Scientist: The target is an RHS repeat protein from Selenomonas, possibly just one domain of it: MLLSYRYDELGRKISQTDITGRQVNNRFDKSNQLVDICNEFDQSIVSFARDADGAIQKITHANGMWQDIAYDADKNIVSLTVATPDKILAQNTYRYDGNGQRIEKNELTGHNTTL

The starting antibody Fv, numbered sequentially along its heavy (H:) and light (L:) chains, is: VH: QVQLVQSGAEVKKPGSSVKVSCKASGGNFRDYAISWVRQAPGQGLEWMGWIRILYDKTNYAQKFQGRVIITADESSNTAYMELNSLKSEDTAVYYCAKFLYERGYGGLLLRFYGLDIWGQGTMVTVSS VL: DIVLTQTPLSLPVSLGDQASISCRSSQSIVDTFGNTLFHWYLQKPGQSPKLLIYKVSNRFSGVPDRFSGSGSGTDFTLKISRVEAEDLGVYFCSQIGPGLRITFGAGTKLELK

Co-folded model of the target and the binder:
Amino acid sequence: MLLSYRYDELGRKISQTDITGRQVNNRFDKSNQLVDICNEFDQSIVSFARDADGAIQKITHANGMWQDIAYDADKNIVSLTVATPDKILAQNTYRYDGNGQRIEKNELTGHNTTL
Amino acid sequence: QVQLVQSGAEVKKPGSSVKVSCKASGGNFRDYAISWVRQAPGQGLEWMGWIRILYDKTNYAQKFQGRVIITADESSNTAYMELNSLKSEDTAVYYCAKFLYERGYGGLLLRFYGLDIWGQGTMVTVSS
Amino acid sequence: DIVLTQTPLSLPVSLGDQASISCRSSQSIVDTFGNTLFHWYLQKPGQSPKLLIYKVSNRFSGVPDRFSGSGSGTDFTLKISRVEAEDLGVYFCSQIGPGLRITFGAGTKLELK
Repeated sequence: MLLSYRYDELGRKISQTDITGRQVNNRFDKSNQLVDICNEFDQSIVSFARDADGAIQKITHANGMWQDIAYDADKNIVSLTVATPDKILAQNTYRYDGNGQRIEKNELTGHNTTL
Repeated sequence: QVQLVQSGAEVKKPGSSVKVSCKASGGNFRDYAISWVRQAPGQGLEWMGWIRILYDKTNYAQKFQGRVIITADESSNTAYMELNSLKSEDTAVYYCAKFLYERGYGGLLLRFYGLDIWGQGTMVTVSS
Repeated sequence: DIVLTQTPLSLPVSLGDQASISCRSSQSIVDTFGNTLFHWYLQKPGQSPKLLIYKVSNRFSGVPDRFSGSGSGTDFTLKISRVEAEDLGVYFCSQIGPGLRITFGAGTKLELK
């Protein structure tokens, strides 16, 4: 067995154990949203920051990579940034028409990646 | 300047329960992990368990499993430790203490180390 | 469970002496990031314990530089280069293992001769 999983009474995956026996644990806030993925020392290896509506605003990885996500009032993604601690790898912005269809994509990586 | 202030001393009869409170001020309570540690008179330190406030997740020392309940109330920034079925051997000073933590890249990743802030302690005496 | 063995249990000193306290762990434990979660505390009479050293050798804020921690694997040492009256009390070693489970040593009482 390459991976094994444990679930709570709500059906949420709460842990994952690999073939070497190392355990990765999912952590949820009181609103049942995933907020951290932790190792066996309860140290975060991936963390999720959310806005008041529960949408993911930021994902941070233990290796220092991070992703920022911004939304408009209709919950469309209007900005996506992917970065390392040292530099921005990608930065995209998007615009939408009144029906929620994407009508513009601007890629900062090819234009302003090293601002 | 994080502070932990505990409830006052208690005298209990064998077989009863005690619930000690630990009110935090300063800092961001939601990010804390709070441990409970006791010290019998003239003895060393004994870890009882902890709570991660953000997840409402507990972990208990094996010795206290089934007798201890650790909870938290975010609205009052207060953690609680309840110890049931008290015996005279449970006479001790009970401390709450916060884990020292560092934030990783982006300010979201938490890594916990030793216990940096301790409450003043609560003496619990169990006698007939 | 991790077992921590402190030596000595009582350490009589004169002020100005160098003091050395040893702690041996039953297990060598290193976290995913290469850190050893091994710590030292001081408890002065009538007070709560206070963090002195975390992660083997890092002095906590406000701790004088006469305190130093060292060690690796299972063997750890706290040294005080020149003991002052305010250093008297009981020193506890501590290690954090998987699950953030905490173990304490039995303590070393640093006291005047």

Colleague: All structures and binding effects here are computed and would need confirming by experiment.

Scientist: Is the L:F33Y variant a stronger or weaker binder than the starting design?

Colleague: Neither, it is predicted to be about on par. In CDR-L1, either ring rests against target Q43 and A62. Tyrosine adds a hydrogen bond to the target's S44 backbone, but that may only repay the cost of taking its hydroxyl out of water. The start remains the parent sequence.

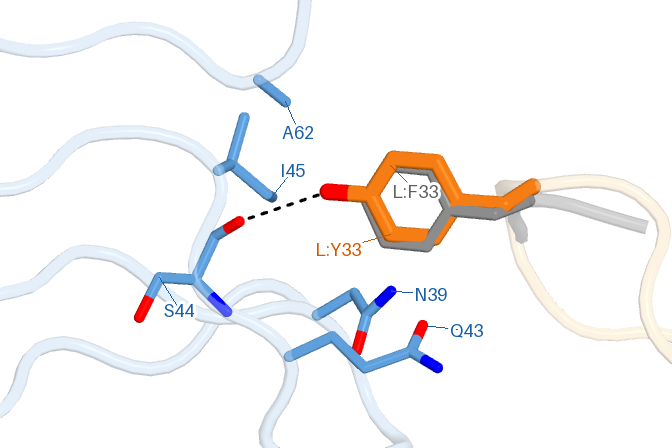
L:F33Y near target Q43, S44 and A62, with the old side chain gray, the new one orange and target residues blue. Only one of the repeated predictions is pictured each time, with dashes for its possible hydrogen bonds; the description keeps to bonds found in a majority of the models.

Scientist: Compare a design carrying H:L109N and L:D31F with the parent sequence: which binds more tightly?

Colleague: The parent is predicted to. In it, H:L109 of CDR-H3 lies against target S44, T60 and A62, while L:D31 of CDR-L1 touches target F41 and hydrogen-bonds to Q43. The swaps remove a greasy side chain and a hydrogen-bonding one, and either loss could matter. The variant has no reliable placement on the target and is dropped.

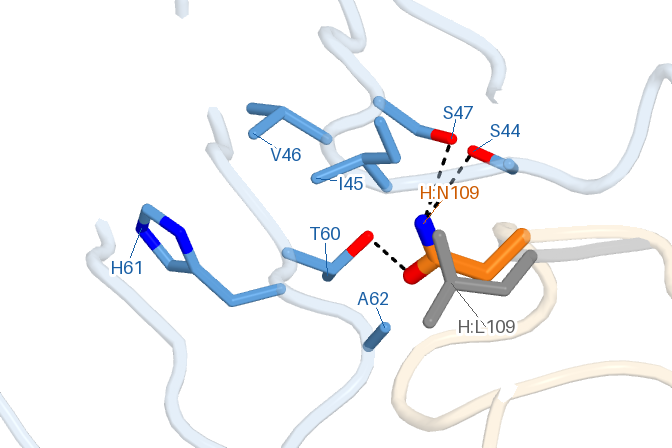
H:L109N beside target S44, T60 and A62.

Scientist: Would H:Y105R with H:G106F be a step backward?

Colleague: No, a predicted step forward. In CDR-H3, H:Y105 touches target N63, G64 and P85, whereas arginine lies against W66. H:G106 only grazes target K58, but phenylalanine meets both K58 and W66. Nearby, H:L109 gains contact with target H61 and a backbone hydrogen bond to S47. Covering the tryptophan plausibly helps, though neither swap can take the credit alone. Both enter the parent sequence.

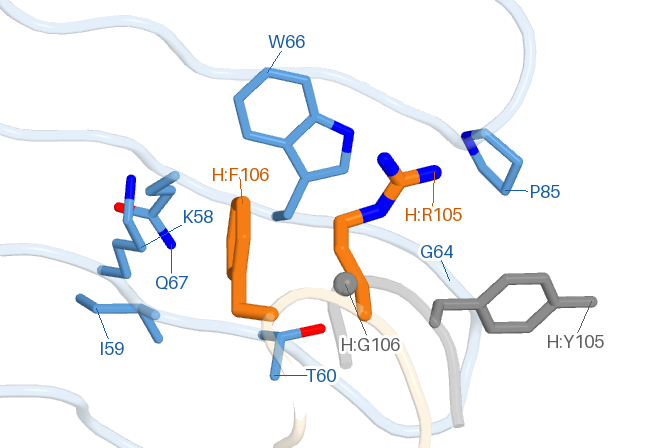
H:Y105R and H:G106F with target K58, G64, W66 and P85.

Scientist: Would the antibody bind better or worse after H:Y55K and L:L100F?

Colleague: Far worse, by prediction. H:Y55 in CDR-H2 covers target R27, V35 and D36 and hydrogen-bonds to D36. Lysine gives up the ring and could put a positive charge near R27. In CDR-L3, phenylalanine adds bulk where L:L100 meets target D42. The new contacts are too uncertain to read, and neither swap stays.

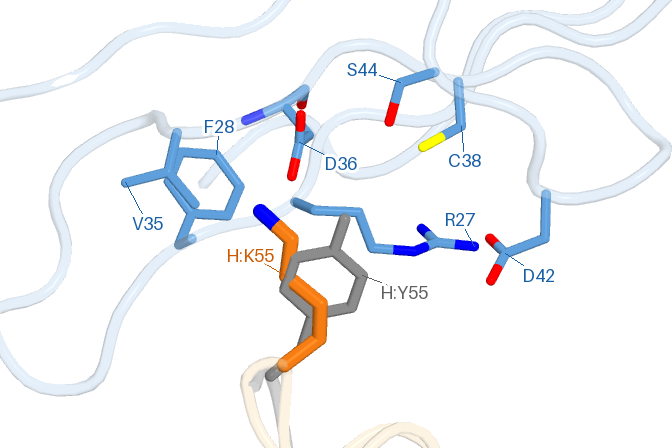
H:Y55K, laid onto the earlier design's pose, near target R27, V35 and D36.

Scientist: Is a design with H:F112S and L:L100I stronger or weaker than the parent?

Colleague: Much weaker in the prediction, with no dependable binding position. L:L100 touches target D42, while H:F112 has no steady target contact, so the contacts hardly explain such a loss. The phenylalanine may support the shape of CDR-H3, or isoleucine may fit poorly. The parent stands.

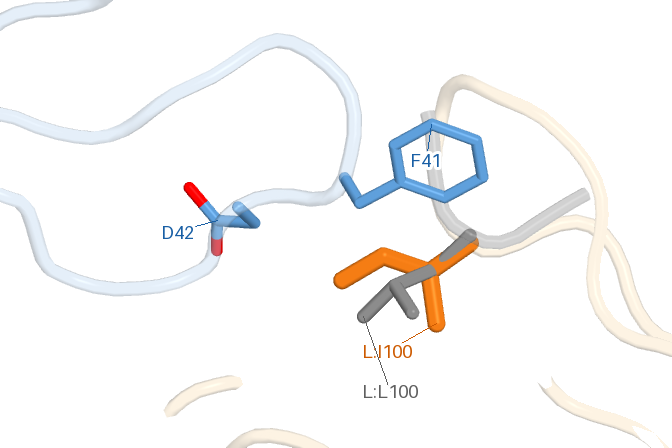
L:L100I near target F41 and D42.

Scientist: Which binds more tightly, the parent or a variant with H:Y55E and H:L109I?

Colleague: The parent, by a wide predicted margin. Glutamate replaces the tyrosine bonded to target D36 with a charge that could repel it. Isoleucine branches closer to the backbone than leucine, which might disturb the fit along target S44, V46, S47, T60 and H61. The variant's placement is unresolved, so these are inferences. Both swaps are discarded.

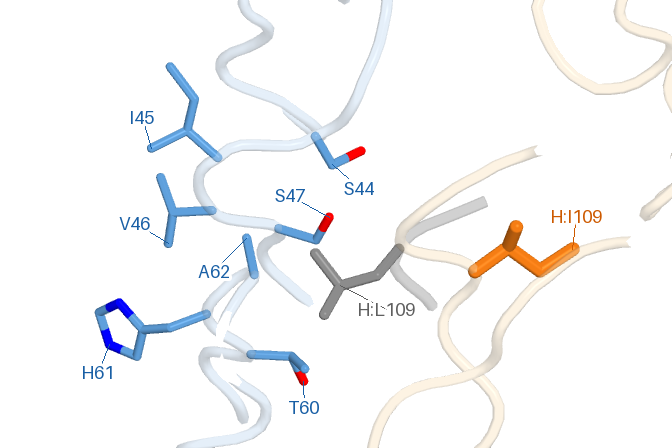
H:L109I beside target S44, V46, S47, T60 and H61.

Scientist: Would H:R52K with H:F106Y set the binder back?

Colleague: No, the prediction is more like standing still. Lysine keeps the CDR-H2 arginine's salt bridge to target D42 and adds a hydrogen bond to that residue's backbone. Tyrosine meets target K58 and W66 as phenylalanine does. Preserving the charge and the ring seems sufficient, and the parent is unchanged.

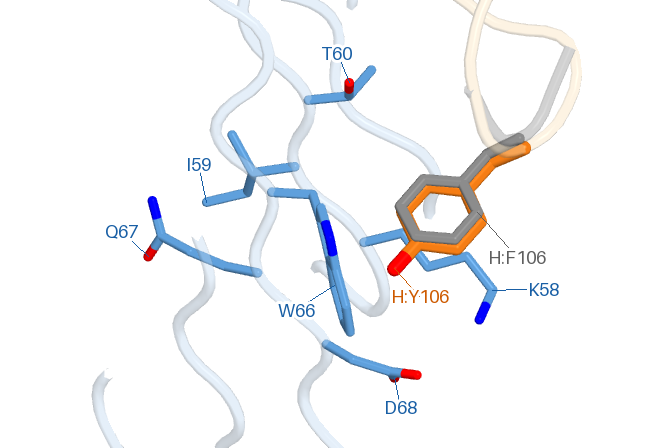
H:F106Y against target K58 and W66.

Scientist: Would binding be better or worse after L:L100K?

Colleague: Better, as modelled. Leucine merely touches target D42, while lysine keeps that contact and adds a salt bridge. H:R111 also gains a hydrogen bond to the target's S44 backbone. This swap comes alone, so the gain is its own, probably because a flexible, positive side chain suits an acidic neighbor. It joins the parent sequence.

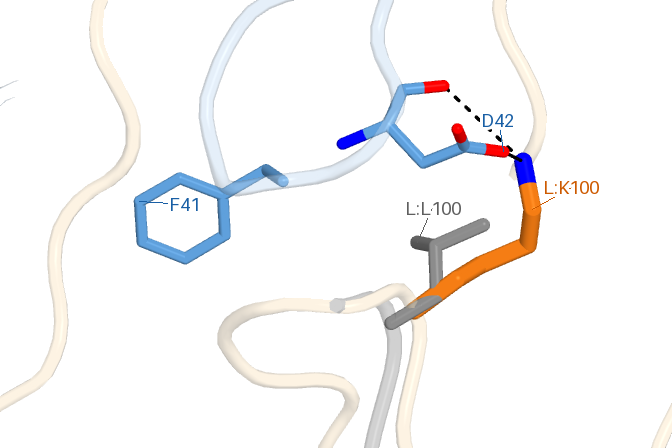
L:L100K with target F41 and D42.

Scientist: Is the L:D31Y variant stronger or weaker than this parent?

Colleague: Weaker, the prediction says. Aspartate touches target F41 and hydrogen-bonds to Q43, whereas tyrosine keeps only F41. Elsewhere, H:Y55 loses its hold on target D36, and H:K57 comes near the like-charged target R6. A salt bridge gained between H:R52 and target D42 apparently cannot compensate. The small polar residue seems the better fit, and it stays.

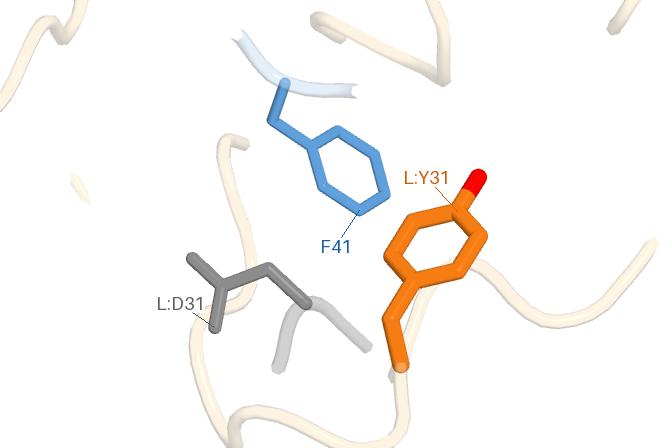
L:D31Y near target F41, with the old binder laid onto the new pose.

Scientist: Compare the parent with a design carrying H:L109T and L:F33D: which holds the target more tightly?

Colleague: The parent, and the predicted gap is large. H:L109 lies along target S44 through S47 and reaches T60 and H61, while L:F33 covers target Q43 and A62. Smaller, polar replacements probably leave these surfaces poorly covered, although the variant settles into no trustworthy arrangement. Neither is kept.

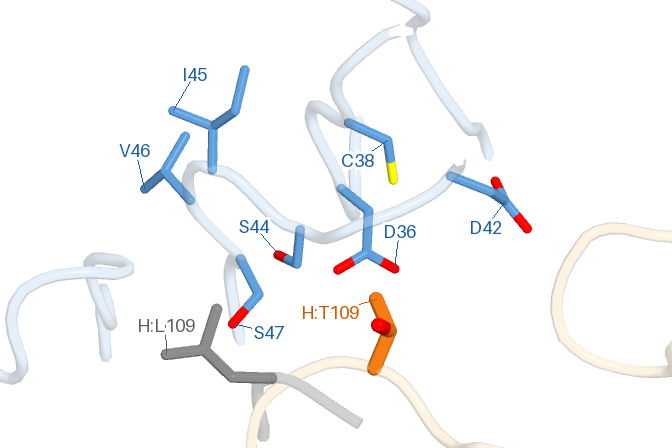
H:L109T beside target S44, I45, V46 and S47.

Scientist: Would H:L54I with L:G97W be a step backward?

Colleague: Yes, predicted binding worsens. H:L54 in CDR-H2 touches target V35, and isoleucine loses that contact. In CDR-L3, tryptophan only brushes target F41, as glycine does, so its bulk buys little. The bond from H:R111 to the target's S44 backbone also disappears. The parent carries on.

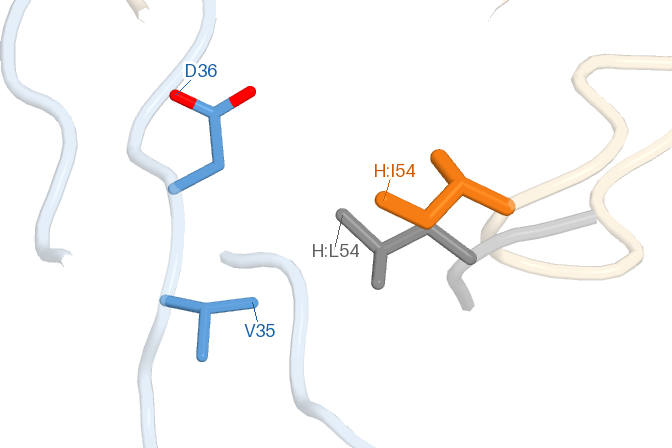
H:L54I near target V35 and D36.

Scientist: Would it bind better or worse with H:D31N and L:G97W?

Colleague: Worse, apparently, in the prediction. Neither aspartate nor asparagine at this CDR-H1 position steadily touches the target, and tryptophan loses even glycine's faint contact with target F41. Contacts explain little here. Both designs with L:G97W fall behind, so the loop may need glycine's flexibility, but that swap never appears alone. The parent is retained.

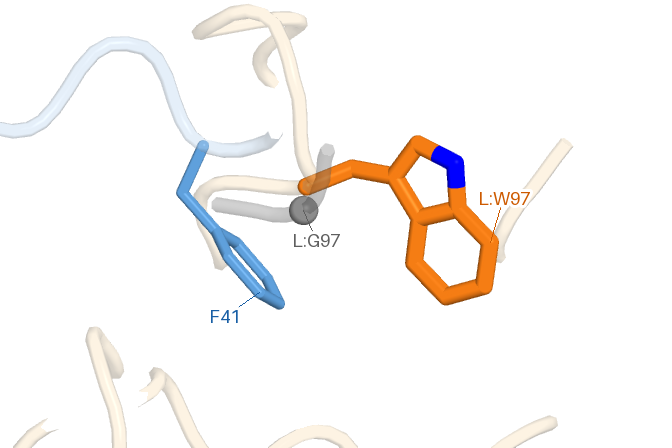
L:G97W near target F41.

Scientist: Is a variant with H:R105S and H:R111S a stronger or weaker binder?

Colleague: It is expected to be far weaker. In the parent's CDR-H3, H:R105 lies against target T60 and W66, and H:R111 bonds to the target's S44 backbone. Serine is probably too short for either job, though the modelled complex is too uncertain to show that. Both arginines stay.

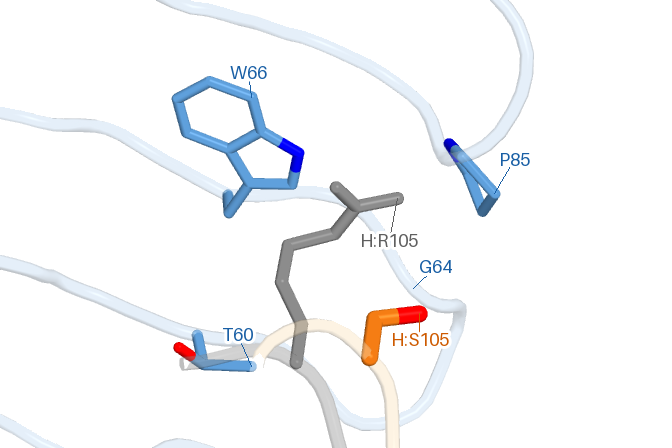
H:R105S near target T60 and W66.

Scientist: Which binds more tightly, the parent or a design with H:I53P and H:L54I?

Colleague: The variant is predicted to. H:I53 scarcely reaches target K30, whereas the proline's backbone accepts a hydrogen bond from it. Position H:54 trades target V35 for faint contact with F28, D29 and K30. H:D56 gains a salt bridge to target R12 and a backbone bond to F28, and H:R52 pairs with target D36. H:K57 leaves the like-charged target R27, though the salt bridges from H:E74 to target K30 and L:K100 to target D42 are lost. Proline may reshape CDR-H2, but its effect is not isolated. Both swaps are kept.

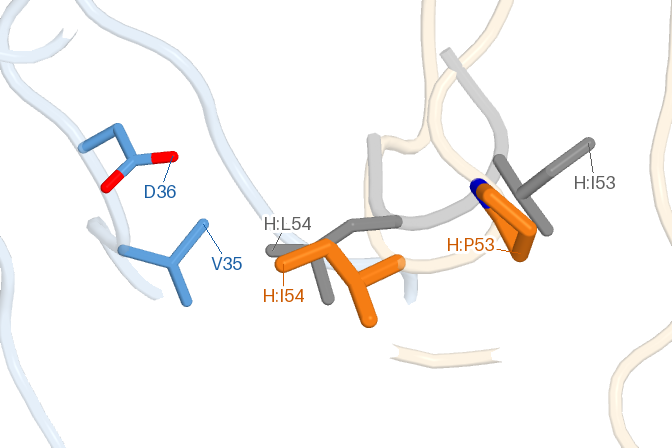
H:I53P and H:L54I with target V35 and D36.

Scientist: Which design is best overall?

Colleague: That last one, combining H:I53P, H:L54I, H:Y105R, H:G106F and L:L100K. It is predicted to bind far better than the start, with moderate confidence in its interface.

Its sequence is: VH: QVQLVQSGAEVKKPGSSVKVSCKASGGNFRDYAISWVRQAPGQGLEWMGWIRPIYDKTNYAQKFQGRVIITADESSNTAYMELNSLKSEDTAVYYCAKFLYERGRFGLLLRFYGLDIWGQGTMVTVSS VL: DIVLTQTPLSLPVSLGDQASISCRSSQSIVDTFGNTLFHWYLQKPGQSPKLLIYKVSNRFSGVPDRFSGSGSGTDFTLKISRVEAEDLGVYFCSQIGPGKRITFGAGTKLELK

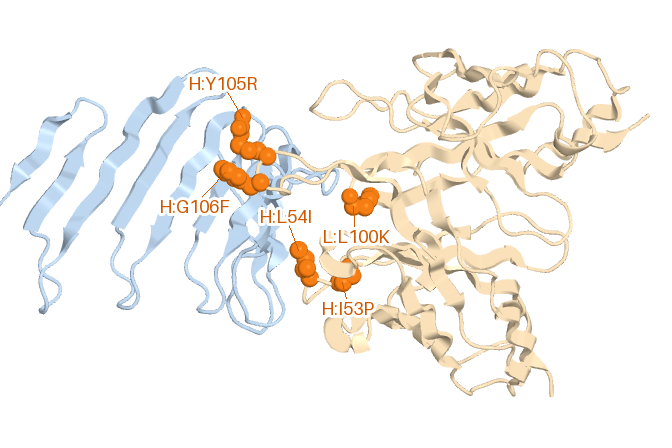
The final complex, with the target pale blue, the binder pale orange and side chains that differ from the start as orange spheres.

Scientist: So what does this target want from a binder?

Colleague: In CDR-H3, the predictions favor arginine at H:105 and an aromatic ring at H:106 against target W66, leucine at H:109 along the target's S44 to S47 stretch, and arginine at H:111 reaching the S44 backbone. In CDR-H2, they favor tyrosine at H:55 and a positive charge at H:52 by target D36, with the proline and isoleucine pair that accompanies H:D56 bonding to target R12 and F28. The light chain does best with lysine at L:100 beside target D42, aspartate at L:31 for Q43, and a ring at L:33 over Q43 and A62.

They argue against tyrosine at L:31. More tentatively, since these swaps come in pairs, they disfavor charging H:55, replacing H:L109, shrinking H:R105, H:R111, H:F112 or L:F33, and putting tryptophan at L:97.